Engineer: The target is a thioredoxin-like protein from Aquamicrobium, with this sequence: MQKVNRRTLLLGLPLIAGTGIFATPSRASTYLVESVPQYRAALADLARSKAKALVDVGAQWCAFCKVIDDKILPDRRVAGLMQNFGLIRIDVTATTDDNRALLRHLKVDGPPTVFIVDAASGHEHEGTRSVGSFPTESLIARLEPFAT

The starting design is a 76-residue minibinder: SEEEEDRRFKELQVFFTRFMKEMKKIFLAGDEEEVLRRHREEYERLRREGFSERLLELFKEQFERRLEFWRELRRD

The two are predicted to dock like this:
């Protein structure tokens, strides 16, 4: 079984370990989460090595999520800053009982939604949430205070 | 032109974000018919302003998908 160390998407992400090499950010710090228990487990695991996590709620039908995934997150400056963060991906392409409960828990009403949390406590950092599209500089500004 | 299309896409992104924020308030208030009416109005406005067929279809598709998503989240 091949080990995949980045978001494994057959849709052209530059990070695929099965056909390529690690890109920034590290896939070892990326969690695909579908429920509240998985979310809590991801934070607990990340807290062993990261102070913060970026939470990224998206869907495959969401054209503006693709801008975040394909342009903003791969930006060299963003990827560099993300070395200090865990990445928690929540895919709501299909709505399930589990991910509905998760979205209610996080107070998310739809993709794209992006915010920063403390990995140990799960507390959302005030002023870091965006709903909808944003320019790359907006994400850089949100990440920089925590990049240590 | 490709440059004009890119500029219009960015305009649509900004508008869509603001538009759906307002539509969510109306949807949560239970007035889904008003949400549908406002979408039709904005679709026609974007057409009159010269947005391409591609961008008009994008606006329609993203709206329909978001509305379906909101309906699913409301289901208990």

Where do they meet?

Analyst: Every structure and outcome here is a computed view of the interface, with no laboratory measurement behind it. The binder's first helix lies against target residues F64, V67, G132 and S133, and reaches D109. Its third helix covers target loop residues W61, V92, T95 and D109 to P111, along with helical R100 and L103.

Engineer: In the first trial, does F69D compromise recognition of the target?

Analyst: Yes, predicted recognition is severely compromised. F69, on the binder's third helix, nestles among the target's W61, V92, L103, G110 and P111. With aspartate there, the binder cannot be placed with any confidence. The likely reason is that a short, charged side chain neither fills this nonpolar patch nor sheds its water easily. The starting design remains the current lead.

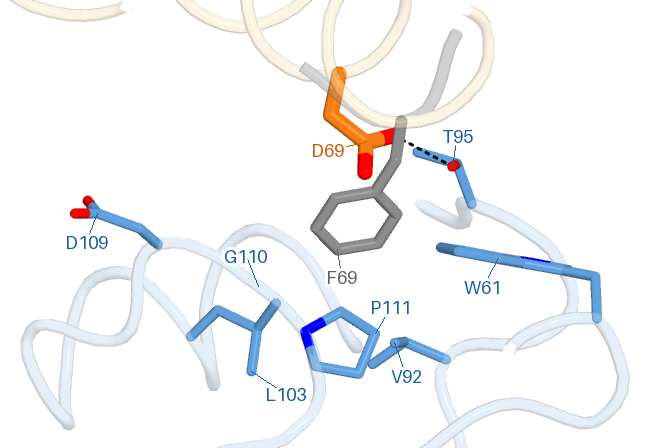
F69D, with the old side chain gray, the new one orange, and target residues including W61, V92, L103 and P111 blue. Dashes in these pictures mark polar contacts in a single prediction; some don't hold up in repeat predictions, and the text doesn't count them.

Engineer: If we make V14A, do we lose affinity?

Analyst: No, predicted affinity is kept. V14, on the first helix, only grazes the target's S133, and alanine does the same, so valine's extra methyl groups seem to contribute little. The substitution is not carried forward.

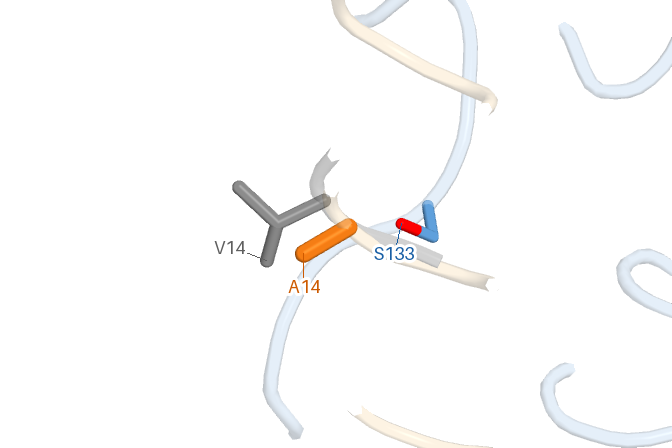
V14A beside the target's S133.

Engineer: Does the variant with Q13E and R74Y hold on to the target more tightly?

Analyst: Seemingly yes, its modelled grip tightens. On the first helix, E13 rests against the target's F64 and S133 as Q13 did, though its backbone hydrogen bond to S133 goes, as does a bond from binder T17 to that serine. On the third helix, R74 has no lasting contact, whereas Y74 brushes the target's R104 and D109. These contacts don't readily explain the gain, and this trial cannot separate the substitutions. Both enter the current lead.

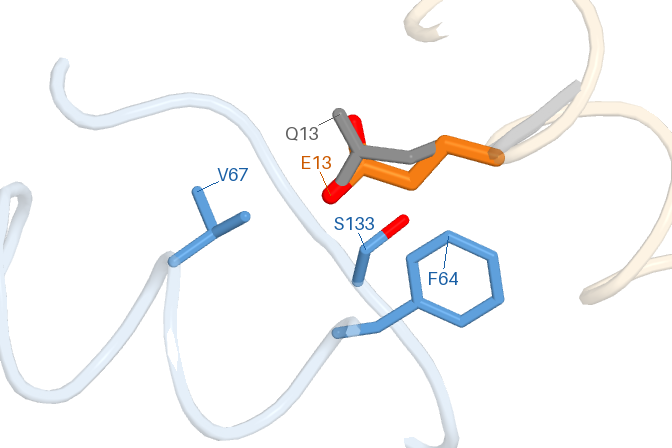
Q13E with the target's F64, V67 and S133.

Engineer: True or false: relative to the current lead, K24L with L73I would favor binding.

Analyst: False; predicted binding is about the same. On the first helix, L24 stays against the target's D109 but gives up lysine's salt bridge. On the third, L73 touches the target's L103 and D109 and makes a backbone hydrogen bond to R104, while I73 leans on R100 instead. Elsewhere, binder T17 regains its bond to S133, and binder K21 meets the target's V131. The substitutions could each be neutral or could cancel, and the pair is set aside.

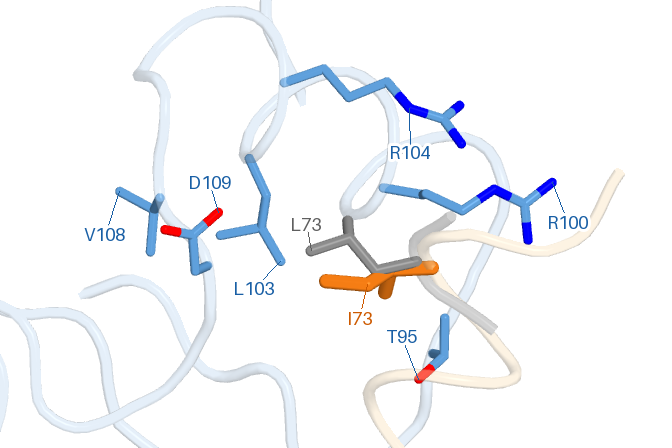
L73I among target residues including R100, L103, R104 and D109.

Engineer: Predict the consequence of E72H with R75I for target engagement.

Analyst: Probably weaker engagement. H72, on the third helix, keeps glutamate's contact with the target's T95 but loses the backbone hydrogen bond to R100. In the binder loop that follows, R75 lies against R100 and bonds to it through the backbone, whereas I75 makes no stable contact. Separating those positive charges might be expected to help, but the lost hold on R100 may matter more. Either substitution could be responsible, and neither is kept.

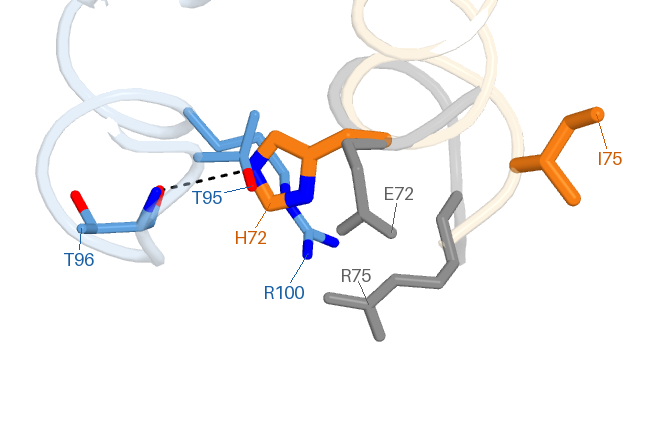
E72H and R75I near the target's T95, T96 and R100.

Engineer: With T17Q and Q62S, is binding tightened or loosened?

Analyst: Greatly loosened, by the look of the prediction. On the first helix, Q17 preserves threonine's contact with the target's G132 and its hydrogen bond to the S133 backbone. On the third, Q62 sits against the target's A63 and hydrogen bonds to the backbone of W61 and A63, while S62 merely skims F64. Serine is plausibly too short to reach those backbone groups, though T17Q may share the blame. The current lead stands.

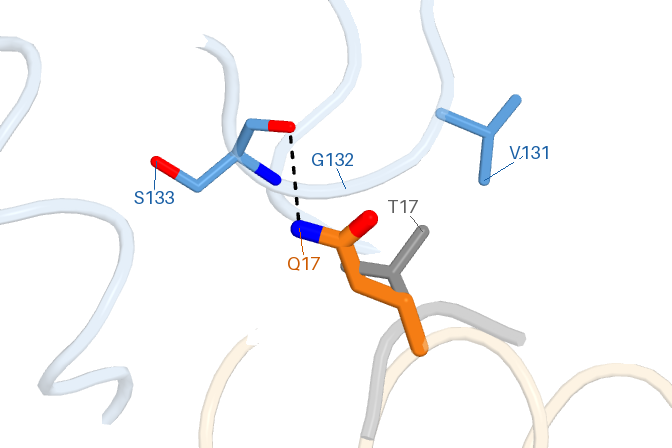
T17Q alongside the target's V131, G132 and S133.

Engineer: Does K24L on its own compromise recognition?

Analyst: No, predicted recognition improves. Leucine again lies against the target's D109 without the salt bridge, and binder T17 and K21 again gain their links to S133 and V131. This time binder Y74 also hydrogen bonds to D109. Salt bridges near water often yield little, and leucine may let the helices settle more favorably. The result also suggests that L73I offsets this benefit in the paired trial. K24L joins the current lead.

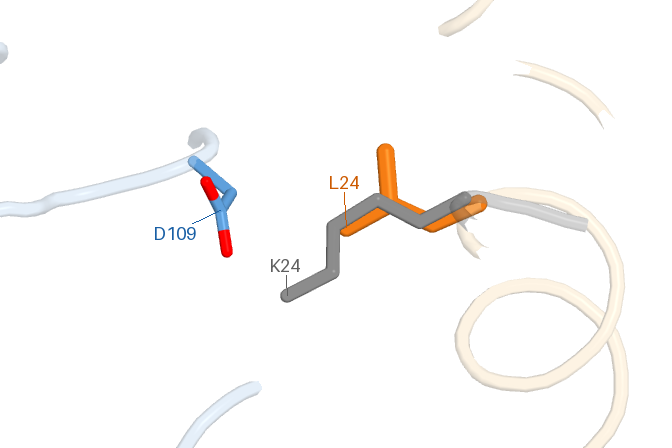
K24L next to the target's D109.

Engineer: If we make R65K, do we lose affinity?

Analyst: No, affinity is expected to hold. At this third-helix position, both arginine and lysine lie against the target's W61. Each has a long hydrocarbon stem, which may be all the indole ring needs. The current lead keeps R65.

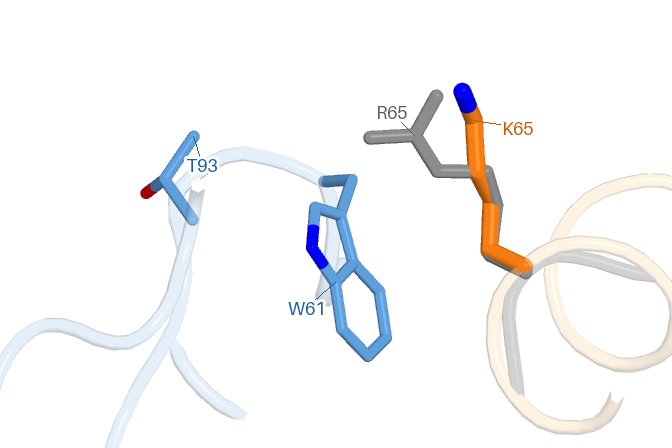
R65K with the target's W61 and T93.

Engineer: Does the Y74R variant hold on more tightly?

Analyst: Seemingly not; its computed grip stays similar. Restoring arginine removes tyrosine's hydrogen bond to the target's D109 and supplies no steady replacement. Binder W70 also loses its bond to the D109 backbone, while binder E13 bonds to S133 through its side chain instead of its backbone. Tyrosine looks dispensable, which points to Q13E as the more useful half of the earlier pair, although the background now includes L24. Y74 stays.

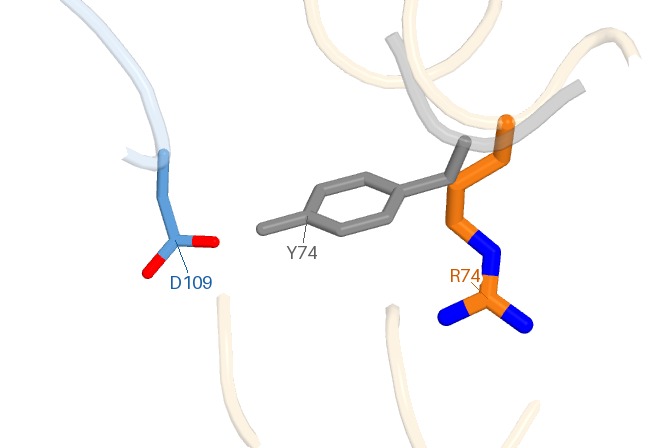
Y74R near the target's D109.

Engineer: True or false: F16Y would favor binding over the current lead.

Analyst: False; modelled binding is essentially unaffected. Either ring on the first helix rests against the target's F64, and tyrosine's hydroxyl finds no new partner on the target. The shared aromatic ring appears sufficient, and F16 remains.

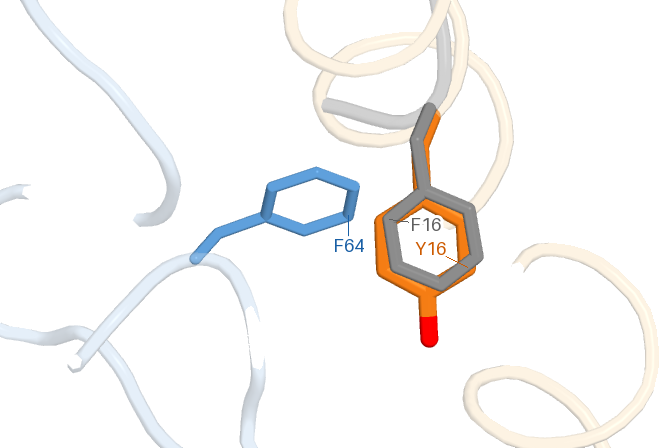
F16Y beside the target's F64.

Engineer: What do you predict L73V does to target engagement?

Analyst: It probably weakens it. In the current lead, L73 touches the target's R100, L103 and D109. Valine keeps the backbone hydrogen bond to R100 but loses that side-chain packing. It is shorter than leucine and, like isoleucine, branches close to the backbone. Both replacements lose L103 and D109, so leucine's shape seems to matter beyond its being nonpolar. L73 is retained.

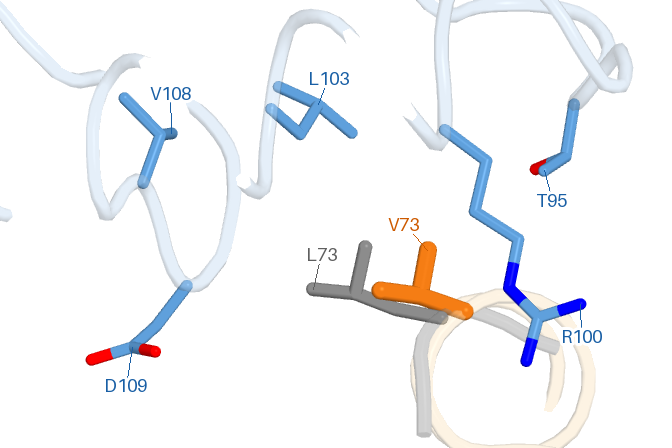
L73V amid target residues including R100, L103 and D109.

Engineer: With R66Q, is binding to the target tightened or loosened?

Analyst: Tightened, according to the prediction. R66, on the third helix, hydrogen bonds to the backbone of the target's P111. Glutamine preserves that bond and also settles against W61, which may account for the gain. On the binder's first helix, E13 switches from a backbone to a side-chain bond with the target's S133, and T17 loses its bond to that serine's side chain. R66Q goes into the current lead.

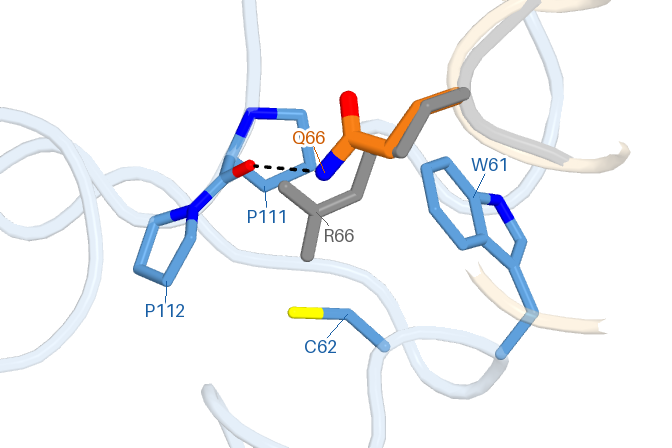
R66Q with the target's W61, C62, P111 and P112.

Engineer: Do K21A and R75K together compromise recognition?

Analyst: No, predicted recognition is about unchanged. Alanine on the first helix gives up K21's contact with the target's V131. In the loop, K75 keeps arginine's backbone hydrogen bond to the target's R100 and adds some packing against it. Both changes may be minor, or they may balance. Neither is carried forward.

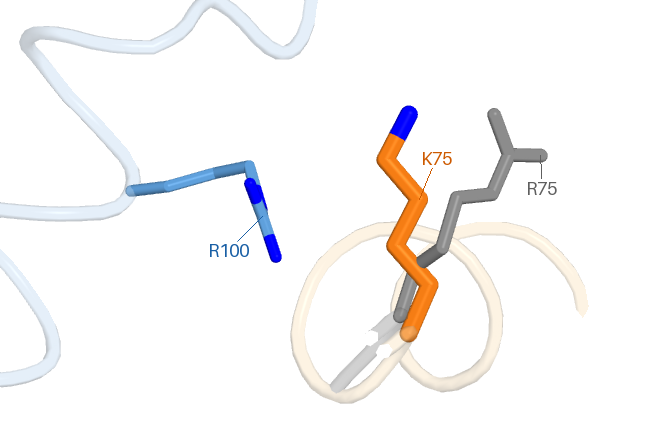
R75K next to the target's R100.

Engineer: If we make K21H, does affinity fall?

Analyst: No, computed affinity is kept. Histidine touches the target's V131 as lysine does, and adds a hydrogen bond to its backbone. Such a bond replaces bonds to water, which could be why it brings no clear advantage. K21 stays.

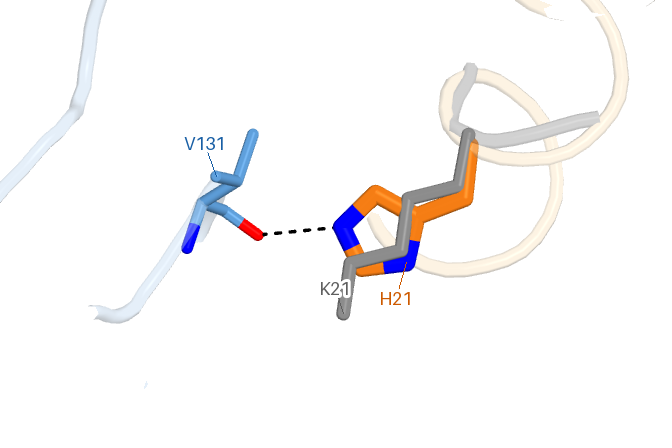
K21H beside the target's V131.

Engineer: Does the E72S variant grip the target more tightly?

Analyst: Apparently not; its predicted hold is similar. Serine retains glutamate's contact with the target's T95 and the backbone bond to R100, and adds a hydrogen bond to T95. Neither length nor negative charge seems necessary here. The current lead keeps E72.

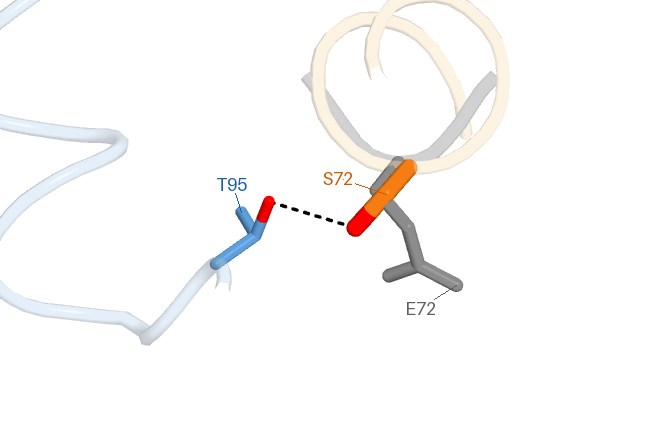
E72S with the target's T95.

Engineer: True or false: relative to the current lead, Q66K would favor binding.

Analyst: False; binding is expected to be much the same. Lysine keeps the bond to the target's P111 backbone and the contact with W61, and also lies along G110 and P111. Since a positive charge is tolerated, glutamine's advantage over arginine is unlikely to come from neutrality. Glutamine and lysine both fit against W61, perhaps because they lack arginine's broad tip. Q66 remains.

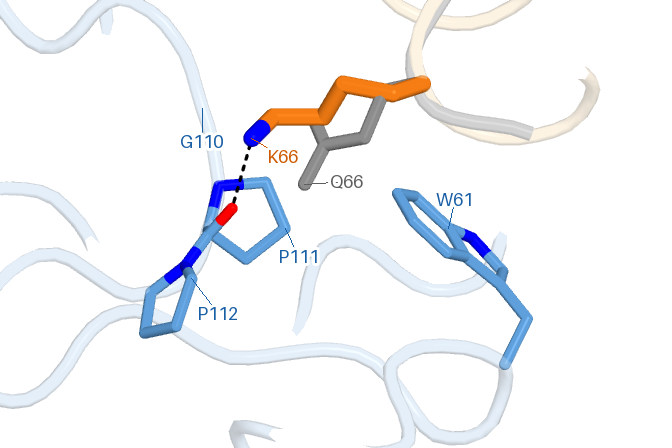
Q66K among the target's W61, G110, P111 and P112.

Engineer: Predict the consequence of W70K with E72Q for engagement.

Analyst: Probably no change. On the third helix, K70 reproduces tryptophan's hydrogen bond to the target's D109 backbone and also rests against that residue. Q72 keeps glutamate's contacts with the target's T95 and R100. The large ring at position 70 seems replaceable, at least in this pairing. Neither substitution is adopted.

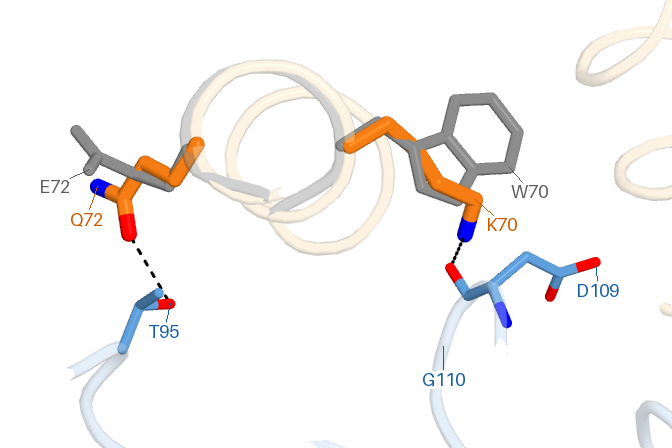
W70K and E72Q near the target's T95, D109 and G110.

Engineer: With E13H, is binding tightened or loosened?

Analyst: Loosened, as modelled. Histidine still touches the target's F64 and S133 but lacks glutamate's hydrogen bond to S133, and binder F9 loses its contact with F64. The rigid ring may fit poorly and disturb its neighbor. The hydrogen bond alone is a doubtful explanation, since it comes and goes in other trials without tracking the outcome. E13 is retained.

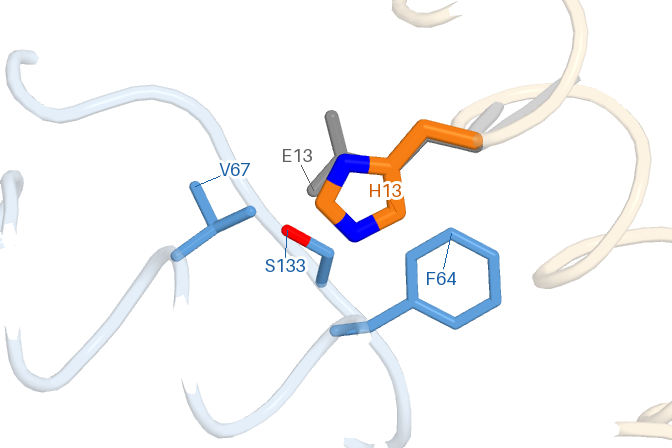
E13H with the target's F64, V67 and S133.

Engineer: Which design comes out best overall?

Analyst: The one carrying Q13E, K24L, R66Q and R74Y. It is predicted to bind far better than the starting design, and its interface is modelled with confidence. Its sequence is: SEEEEDRRFKELEVFFTRFMKEMLKIFLAGDEEEVLRRHREEYERLRREGFSERLLELFKEQFERQLEFWRELYRD

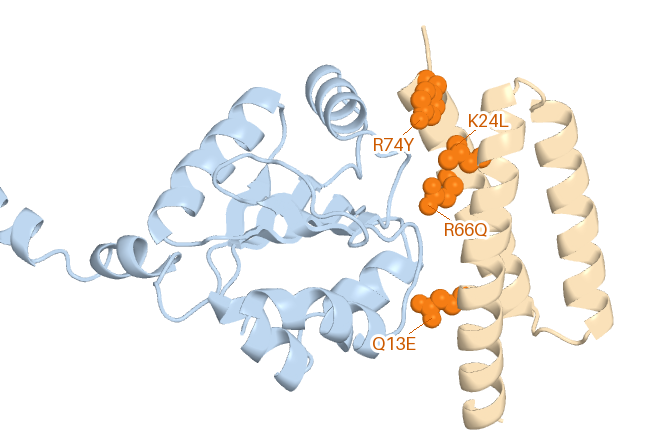
The whole final complex, with the target pale blue, the binder pale orange, and side chains that differ from the start as orange spheres.

Engineer: So what does this target want from a binder?

Analyst: On the third helix, the predictions favor well-fitted nonpolar side chains: F69 in the patch formed by the target's W61, V92, L103, G110 and P111, and L73 reaching L103 and D109. Beside them, they favor polar side chains long enough to bond to the target's backbone. That means glutamine or lysine at binder position 66 and probably glutamine at 62, though the evidence there comes from a paired trial.

On the first helix, they favor glutamate at 13, against the target's F64 and S133, and leucine over lysine at 24, despite the nearby D109. Either phenylalanine or tyrosine serves at 16. Binder positions 14, 21, 65, 70 and 74 tolerate the alternatives tried, and extra hydrogen bonds at 21 or 72 bring no clear predicted gain.

The predictions argue against aspartate at 69, valine and probably isoleucine at 73, histidine at 13 and arginine at 66. They also disfavor T17Q with Q62S, which loses the bonds to the target's W61 and A63 backbone, and E72H with R75I, which loses contacts with the target's R100.